Scientist: The target is the N-acetyltransferase YafP from Planctomycetota: MNSALQIRKFVSADGDSCHQLFYDTVRRVNCRDYSTVQVDAWAGAVLDAETWVRRFDGNSAYVVERDGAIVGFTDMTPDGYLDRLFVSADHQRQGIATMLLRAIKSAAKNDSLTRIHTQASITAKPFFLSRGFKIVAEQTVECLGVELTNFVMELTLRD

The starting design is a 65-residue minibinder: MARRRVVSEEFWRRAARAAARRGYASFEVELVRRHPGSGREYLRVRGADGNSILVPLDPELSFVF

Here is the predicted structure of the unmutated complex.
Amino acid sequence: MNSALQIRKFVSADGDSCHQLFYDTVRRVNCRDYSTVQVDAWAGAVLDAETWVRRFDGNSAYVVERDGAIVGFTDMTPDGYLDRLFVSADHQRQGIATMLLRAIKSAAKNDSLTRIHTQASITAKPFFLSRGFKIVAEQTVECLGVELTNFVMELTLRD
Amino acid sequence: MARRRVVSEEFWRRAARAAARRGYASFEVELVRRHPGSGREYLRVRGADGNSILVPLDPELSFVF
Repeated sequence: MNSALQIRKFVSADGDSCHQLFYDTVRRVNCRDYSTVQVDAWAGAVLDAETWVRRFDGNSAYVVERDGAIVGFTDMTPDGYLDRLFVSADHQRQGIATMLLRAIKSAAKNDSLTRIHTQASITAKPFFLSRGFKIVAEQTVECLGVELTNFVMELTLRD
Repeated sequence: MARRRVVSEEFWRRAARAAARRGYASFEVELVRRHPGSGREYLRVRGADGNSILVPLDPELSFVF
């Protein structure tokens, strides 16, 4: 029997699990829209666990759990940059990204932000469009000598 | 007072290598202090064709999936 999905705040002890989830997801999901060389560069850009965990510092950050395992995570800077949002390759299409984004939007409103902005992969672009984000720009970003296309996207918050 | 970041020579070399991979005979490199999406610094490498490659100054490349 599957337990319900539970959302909670990130704690630093989650850092390694979130890193592994990011690594697996980029390699197993984002390969639909990126080449093997691009996926390897993107997934391999994280140099060490301490730097990975410290990047969450000061951010609004959440994890989704099922059966005690982290199946999704996200973080947003105090000024509204949605830095990361990833869902386990084994738990796709179960509403986890929606749960994470809902928590992020709530945090942004509590902080009186007027917008959320992000850099979305080709893979993520349809999800963010369906949630009211608009494309601001398409861009090419260099990572470990490899070029990747992504999209600057933003959501205006209305209250 | 906000402290200006000193861009290491390694990042300028990355920008030059990006231009070389594109075959740019001439190119401009600009330090952009506030990316419209992330608010972070990056180098913009712009070739004569008007296209740009962004070299992020952060050590990790982060996208939302």

Where do they meet?

Colleague: The binder's tail, L61 to F65, lies among target W42, L85, F86 and S121. Its third strand pairs with target T140 and E142, while arginines on its first helix reach target E142 and E147. All structures and changes in binding here are computed, not measured.

Scientist: With that design as the baseline, what do the tail swaps P59→D, E60→Y and F65→R do?

Colleague: Predicted binding is much weaker. Binder E60 originally forms a salt bridge with target R55, and F65 rests against target L85, F86 and A124. A charge in that greasy pocket may be costly, but the candidate has no reliable pose to show it.

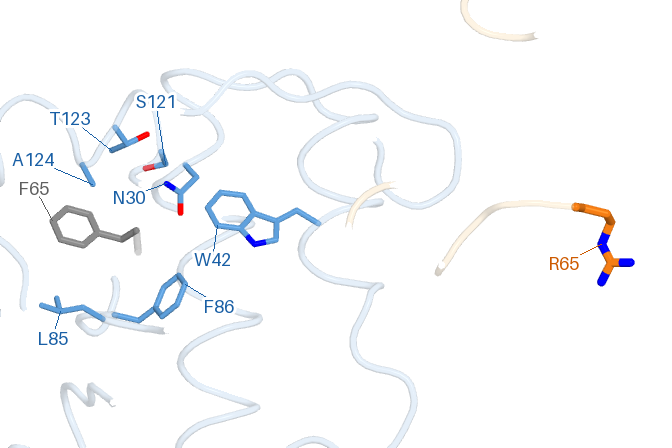
F65→R overlaid on the baseline pose near target L85, F86 and A124, with the old side chain gray, the new orange and target residues blue. Only one of the repeated predictions is pictured each time, with dashes for its possible hydrogen bonds; the text counts only contacts that most of the models share.

Scientist: What about I53→V in the third strand with F63→D in the tail?

Colleague: This is expected to be a weaker binder. Valine still touches target E147, but aspartate trades phenylalanine's contacts with target W42, S121, L148 and N150 for Q119, and the pose shifts. Lost hydrophobic packing is the likely cost.

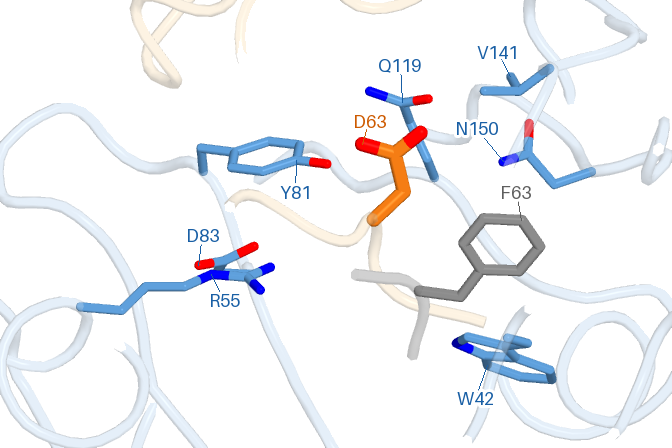
F63→D near target W42, Q119 and N150.

Scientist: And E60→F alone?

Colleague: Predicted binding is about the same, so the baseline stays. The salt bridge to target R55 gives way to ring packing against target W52, R55 and R84, which may compensate.

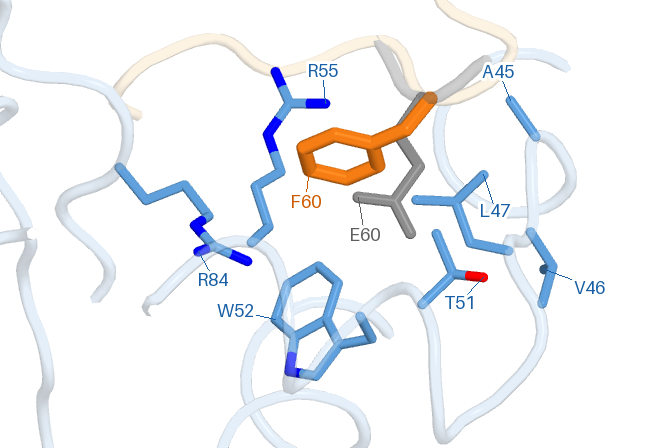
E60→F near target W52, R55 and R84.

Scientist: How does R22→Y in the first helix fare with R40→D in a loop?

Colleague: It is expected to be a far weaker binder, with no dependable placement. The baseline's R22 pairs with target E147, and its R40 with target D83. Removing both salt bridges could explain the drop.

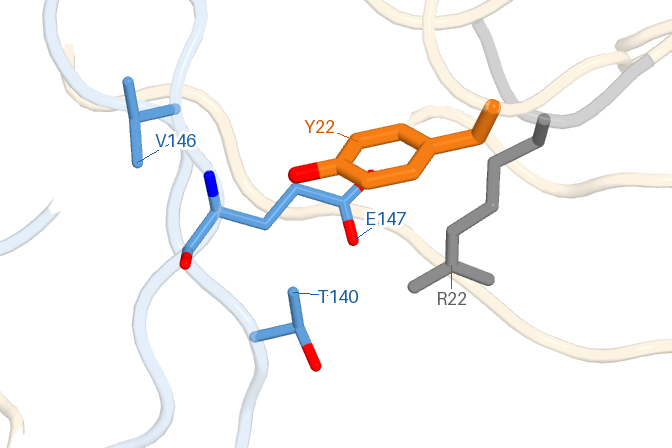
R22→Y overlaid on the baseline pose near target T140 and E147.

Scientist: What does R21→L do on that helix?

Colleague: Predicted binding becomes much weaker, and the pose is uncertain. The arginine forms a salt bridge with target E142 and a hydrogen bond to the backbone of target G145. Leucine's side chain can do neither, suggesting this position needs its charged, polar tip.

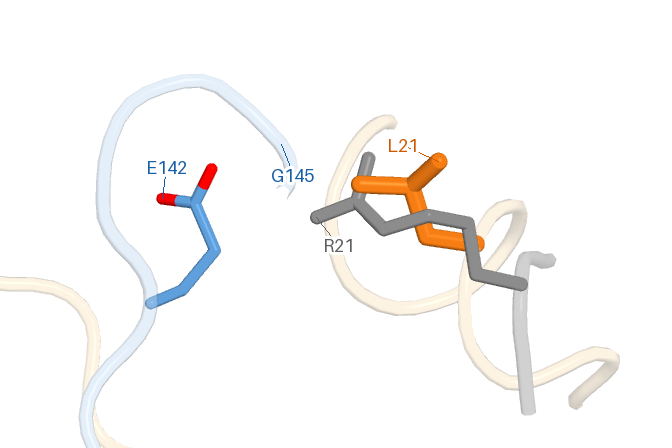
R21→L near target E142 and G145.

Scientist: Suppose the loop swaps R40→D, S62→H and V64→I come together?

Colleague: That candidate is expected to be a weaker binder. Aspartate and histidine both engage target R55, and isoleucine keeps the backbone bonds to target Q119 and S121. However, binder positions 40 and 62 release target D83, and binder R21 loses target E142. Those losses may outweigh the gains.

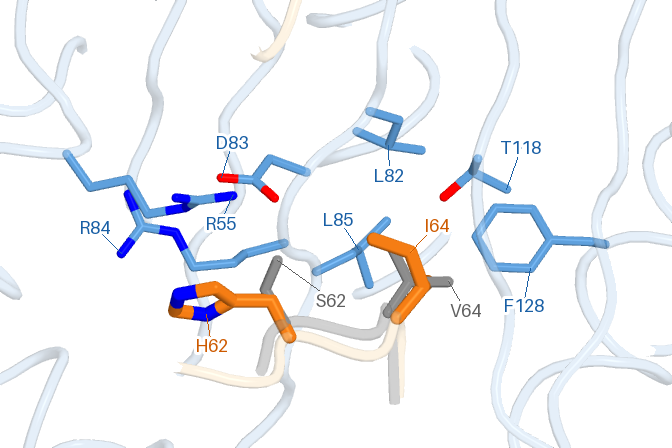
V64→I and S62→H near target R55, D83 and L85.

Scientist: What about R21→Y with the loop swaps P36→R and G37→M?

Colleague: Predicted binding is far weaker, without a trustworthy pose. Tyrosine cannot keep the salt bridge to target E142, and methionine may distort the turn where binder G37 bonds to target H117. Their effects can't be separated.

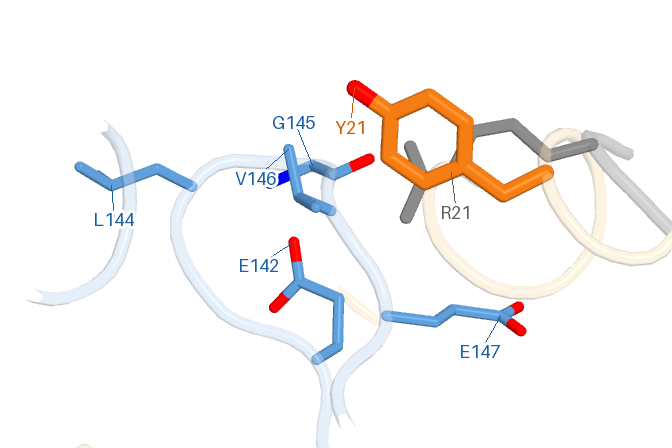
R21→Y overlaid on the baseline pose near target E142, G145 and E147.

Scientist: And R22→M, F63→L and F65→I?

Colleague: A much weaker binder is expected, and its position is unresolved. Methionine removes the charge facing target E147, while smaller side chains replace the rings against target W42 and F86. Being hydrophobic may not be enough if the shape fits poorly.

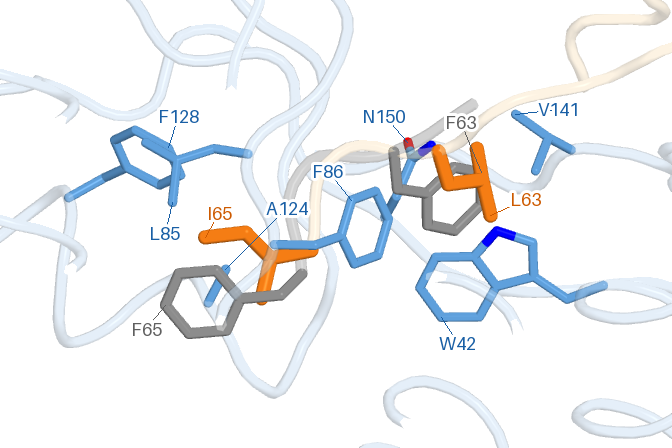
F65→I and F63→L near target W42, L85 and F86.

Scientist: How do the loop swaps S38→A, P59→S and L61→F turn out?

Colleague: They make predicted binding much weaker. In the baseline, S38 touches target Y81, and L61 fits against target W42 and C143. Phenylalanine might crowd that spot, and losing proline might loosen the tail, but no reliable pose confirms either.

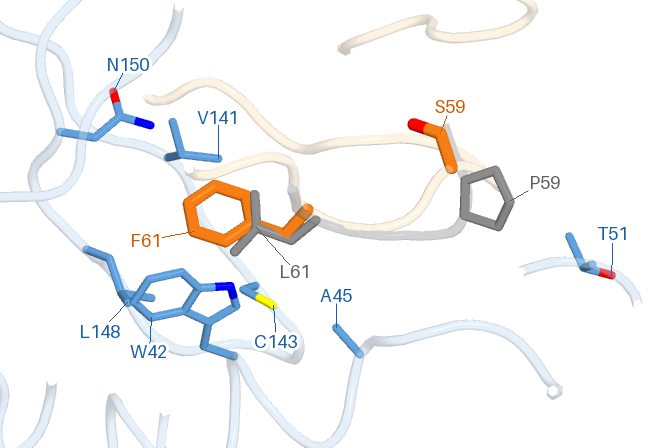
L61→F and P59→S near target W42, A45 and C143.

Scientist: What of R34→H, G37→K and E60→K, also in loops?

Colleague: This is expected to be a far weaker binder, with no settled pose. Lysine at 60 would turn attraction to target R55 into repulsion, and replacing glycine could disturb the backbone bond to target H117.

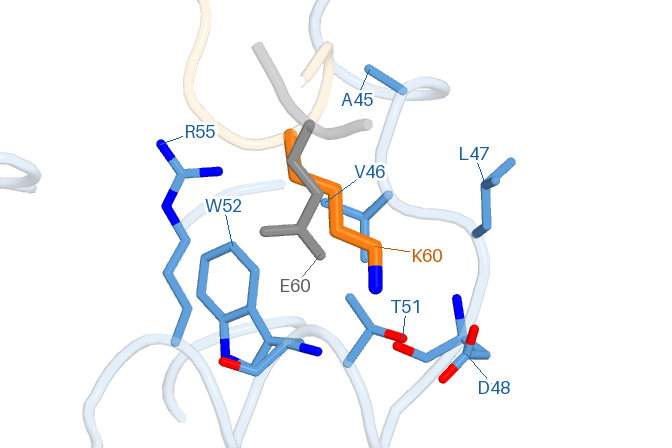
E60→K overlaid on the baseline pose near target V46 and R55.

Scientist: And R34→P with E60→D?

Colleague: Predicted binding is stronger, and both swaps enter the baseline. Proline gives up a glancing contact with target D79, and aspartate stays against target V46 without bridging to R55. Binder H35 gains packing with target Y81 and V152. Proline may steady that loop, though neither swap is isolated.

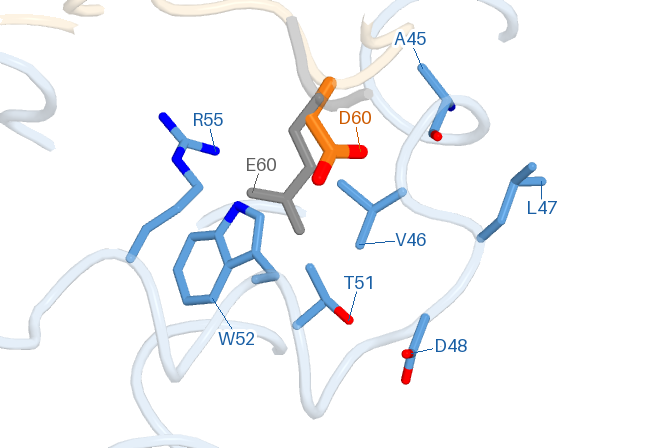
E60→D near target V46 and R55.

Scientist: What does G39→D do in the loop following P34?

Colleague: It is expected to give a much stronger binder, which becomes the baseline. Neither residue holds a steady target contact, so the effect may come through loop shape. Nearby, binder H35 regains a hydrogen bond to target Q139, binder P36 meets target H117, and binder G37 switches its backbone bond from target D79 to T77.

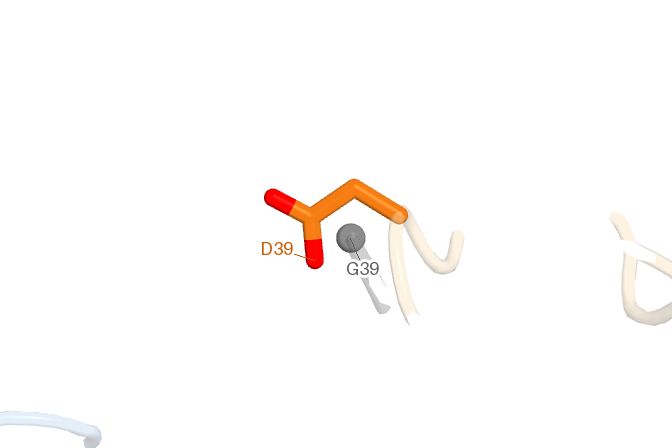
G39→D, with no target residue close enough to draw.

Scientist: How about P36→F with S52→E and I53→R in the third strand?

Colleague: Predicted binding is much weaker, and the candidate cannot be placed reliably. The proline lies against target H117, whereas both strand residues only graze the target around T140. A disturbed loop or strand is plausible, but the cause is unclear.

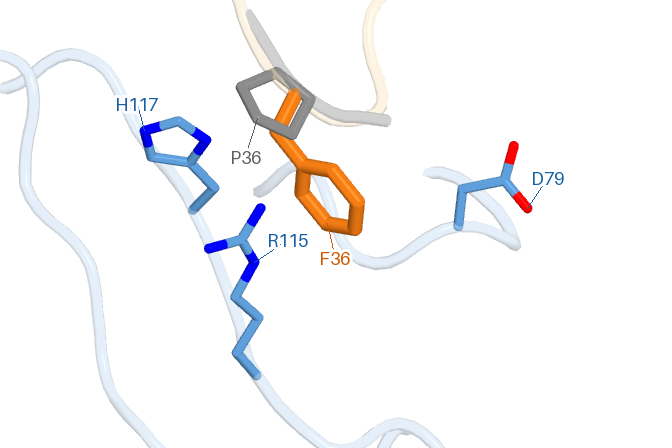
P36→F near target D79, R115 and H117.

Scientist: What happens with R21→E, L54→N and L61→V?

Colleague: A far weaker binder is expected, with no convincing pose. Glutamate would face a like charge in target E142. The other swaps remove leucines that sit against target V141 and W42, so helix, strand and tail may all suffer.

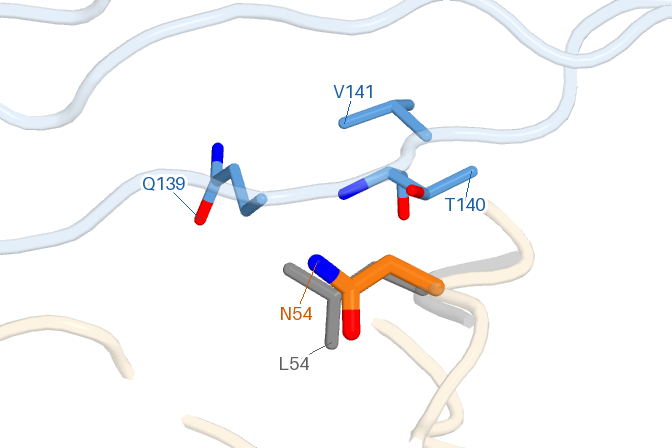
L54→N overlaid on the baseline pose near target Q139, T140 and V141.

Scientist: And D60→Q by itself?

Colleague: Predicted binding is essentially unchanged, so aspartate stays. In this baseline it does form a salt bridge with target R55. Glutamine instead hydrogen-bonds to that arginine and to the backbone of target D48 and W52, apparently an even trade.

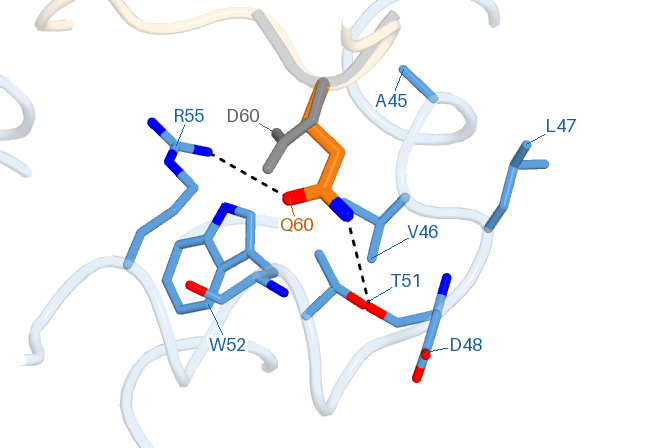
D60→Q near target D48, W52 and R55.

Scientist: What about P56→S in the third strand?

Colleague: That is expected to be a weaker binder. Serine has the backbone NH that proline lacks and bonds to the backbone of target E142, but packing with target V141 disappears. Binder H35 and P36 also lose contacts, which may add to the cost.

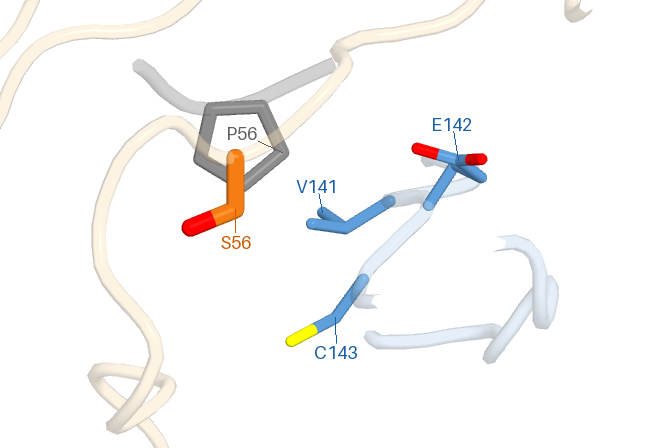
P56→S near target V141, E142 and C143.

Scientist: How does the loop swap S38→Y fare?

Colleague: Predicted binding is weaker. Tyrosine touches target Y81 as serine does, but binder S62 loses its backbone bond to that residue, and binder F63 loses target V141. The larger ring may nudge the tail aside.

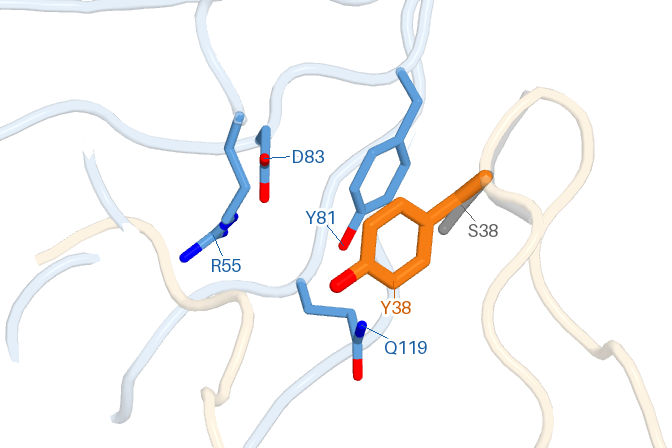
S38→Y near target Y81 and D83.

Scientist: And Y24→W in a loop, together with P56→S and F63→M?

Colleague: This candidate is expected to be a stronger binder, and all three swaps are kept. Tryptophan, like tyrosine, makes no lasting target contact. Serine bonds to target E142 and now also touches C143. Methionine keeps target W42, S121 and N150, exchanging V141 and L148 for A120. Since P56→S alone is unfavorable, its companions presumably offset or alter its effect.

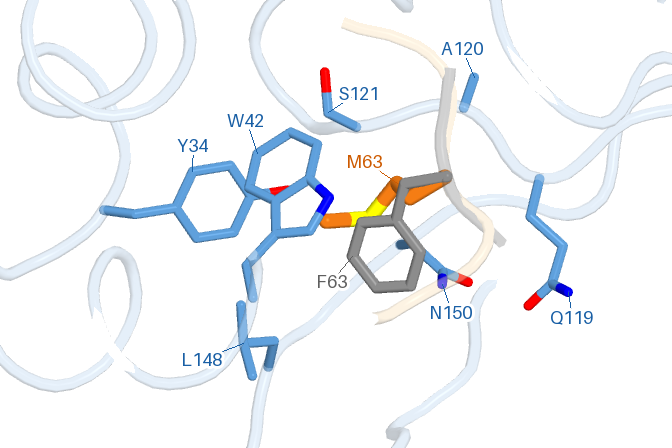
F63→M near target W42, A120, S121 and N150.

Scientist: Which design comes out best overall?

Colleague: The one carrying Y24→W, R34→P, G39→D, P56→S, E60→D and F63→M: MARRRVVSEEFWRRAARAAARRGWASFEVELVRPHPGSDREYLRVRGADGNSILVSLDPDLSMVF

Its predicted binding is much stronger than the starting design's, and its interface is modelled with confidence.

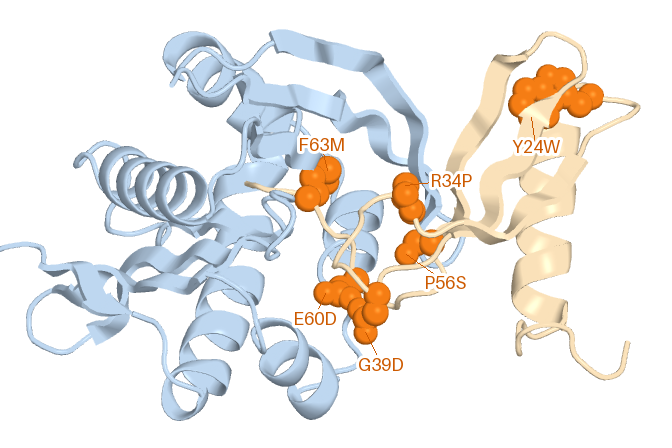
The final complex, with the target pale blue, the binder pale orange and side chains changed from the start as orange spheres.

Scientist: So what does this target want from a binder?

Colleague: The predictions favor a hydrophobic tail, with L61 and M63 against target W42, and V64 and F65 around target L85, secured by backbone hydrogen bonds. Binder positions 54 and 56 pair with the target strand at T140 and E142.

They also favor complementary charges: binder arginines at 14, 21 and 22 for target E142 and E147, another at 40 for target D83, and aspartates at 39, 58 and 60 around target R55. Single swaps support binder R21 and D39 most clearly, while position 60 also tolerates phenylalanine or glutamine.

They argue against replacing binder R21 or putting a bulky ring at 38. Less certainly, because those swaps come in combinations, they also disfavor charge at 63 or 65 and a positive side chain at 60.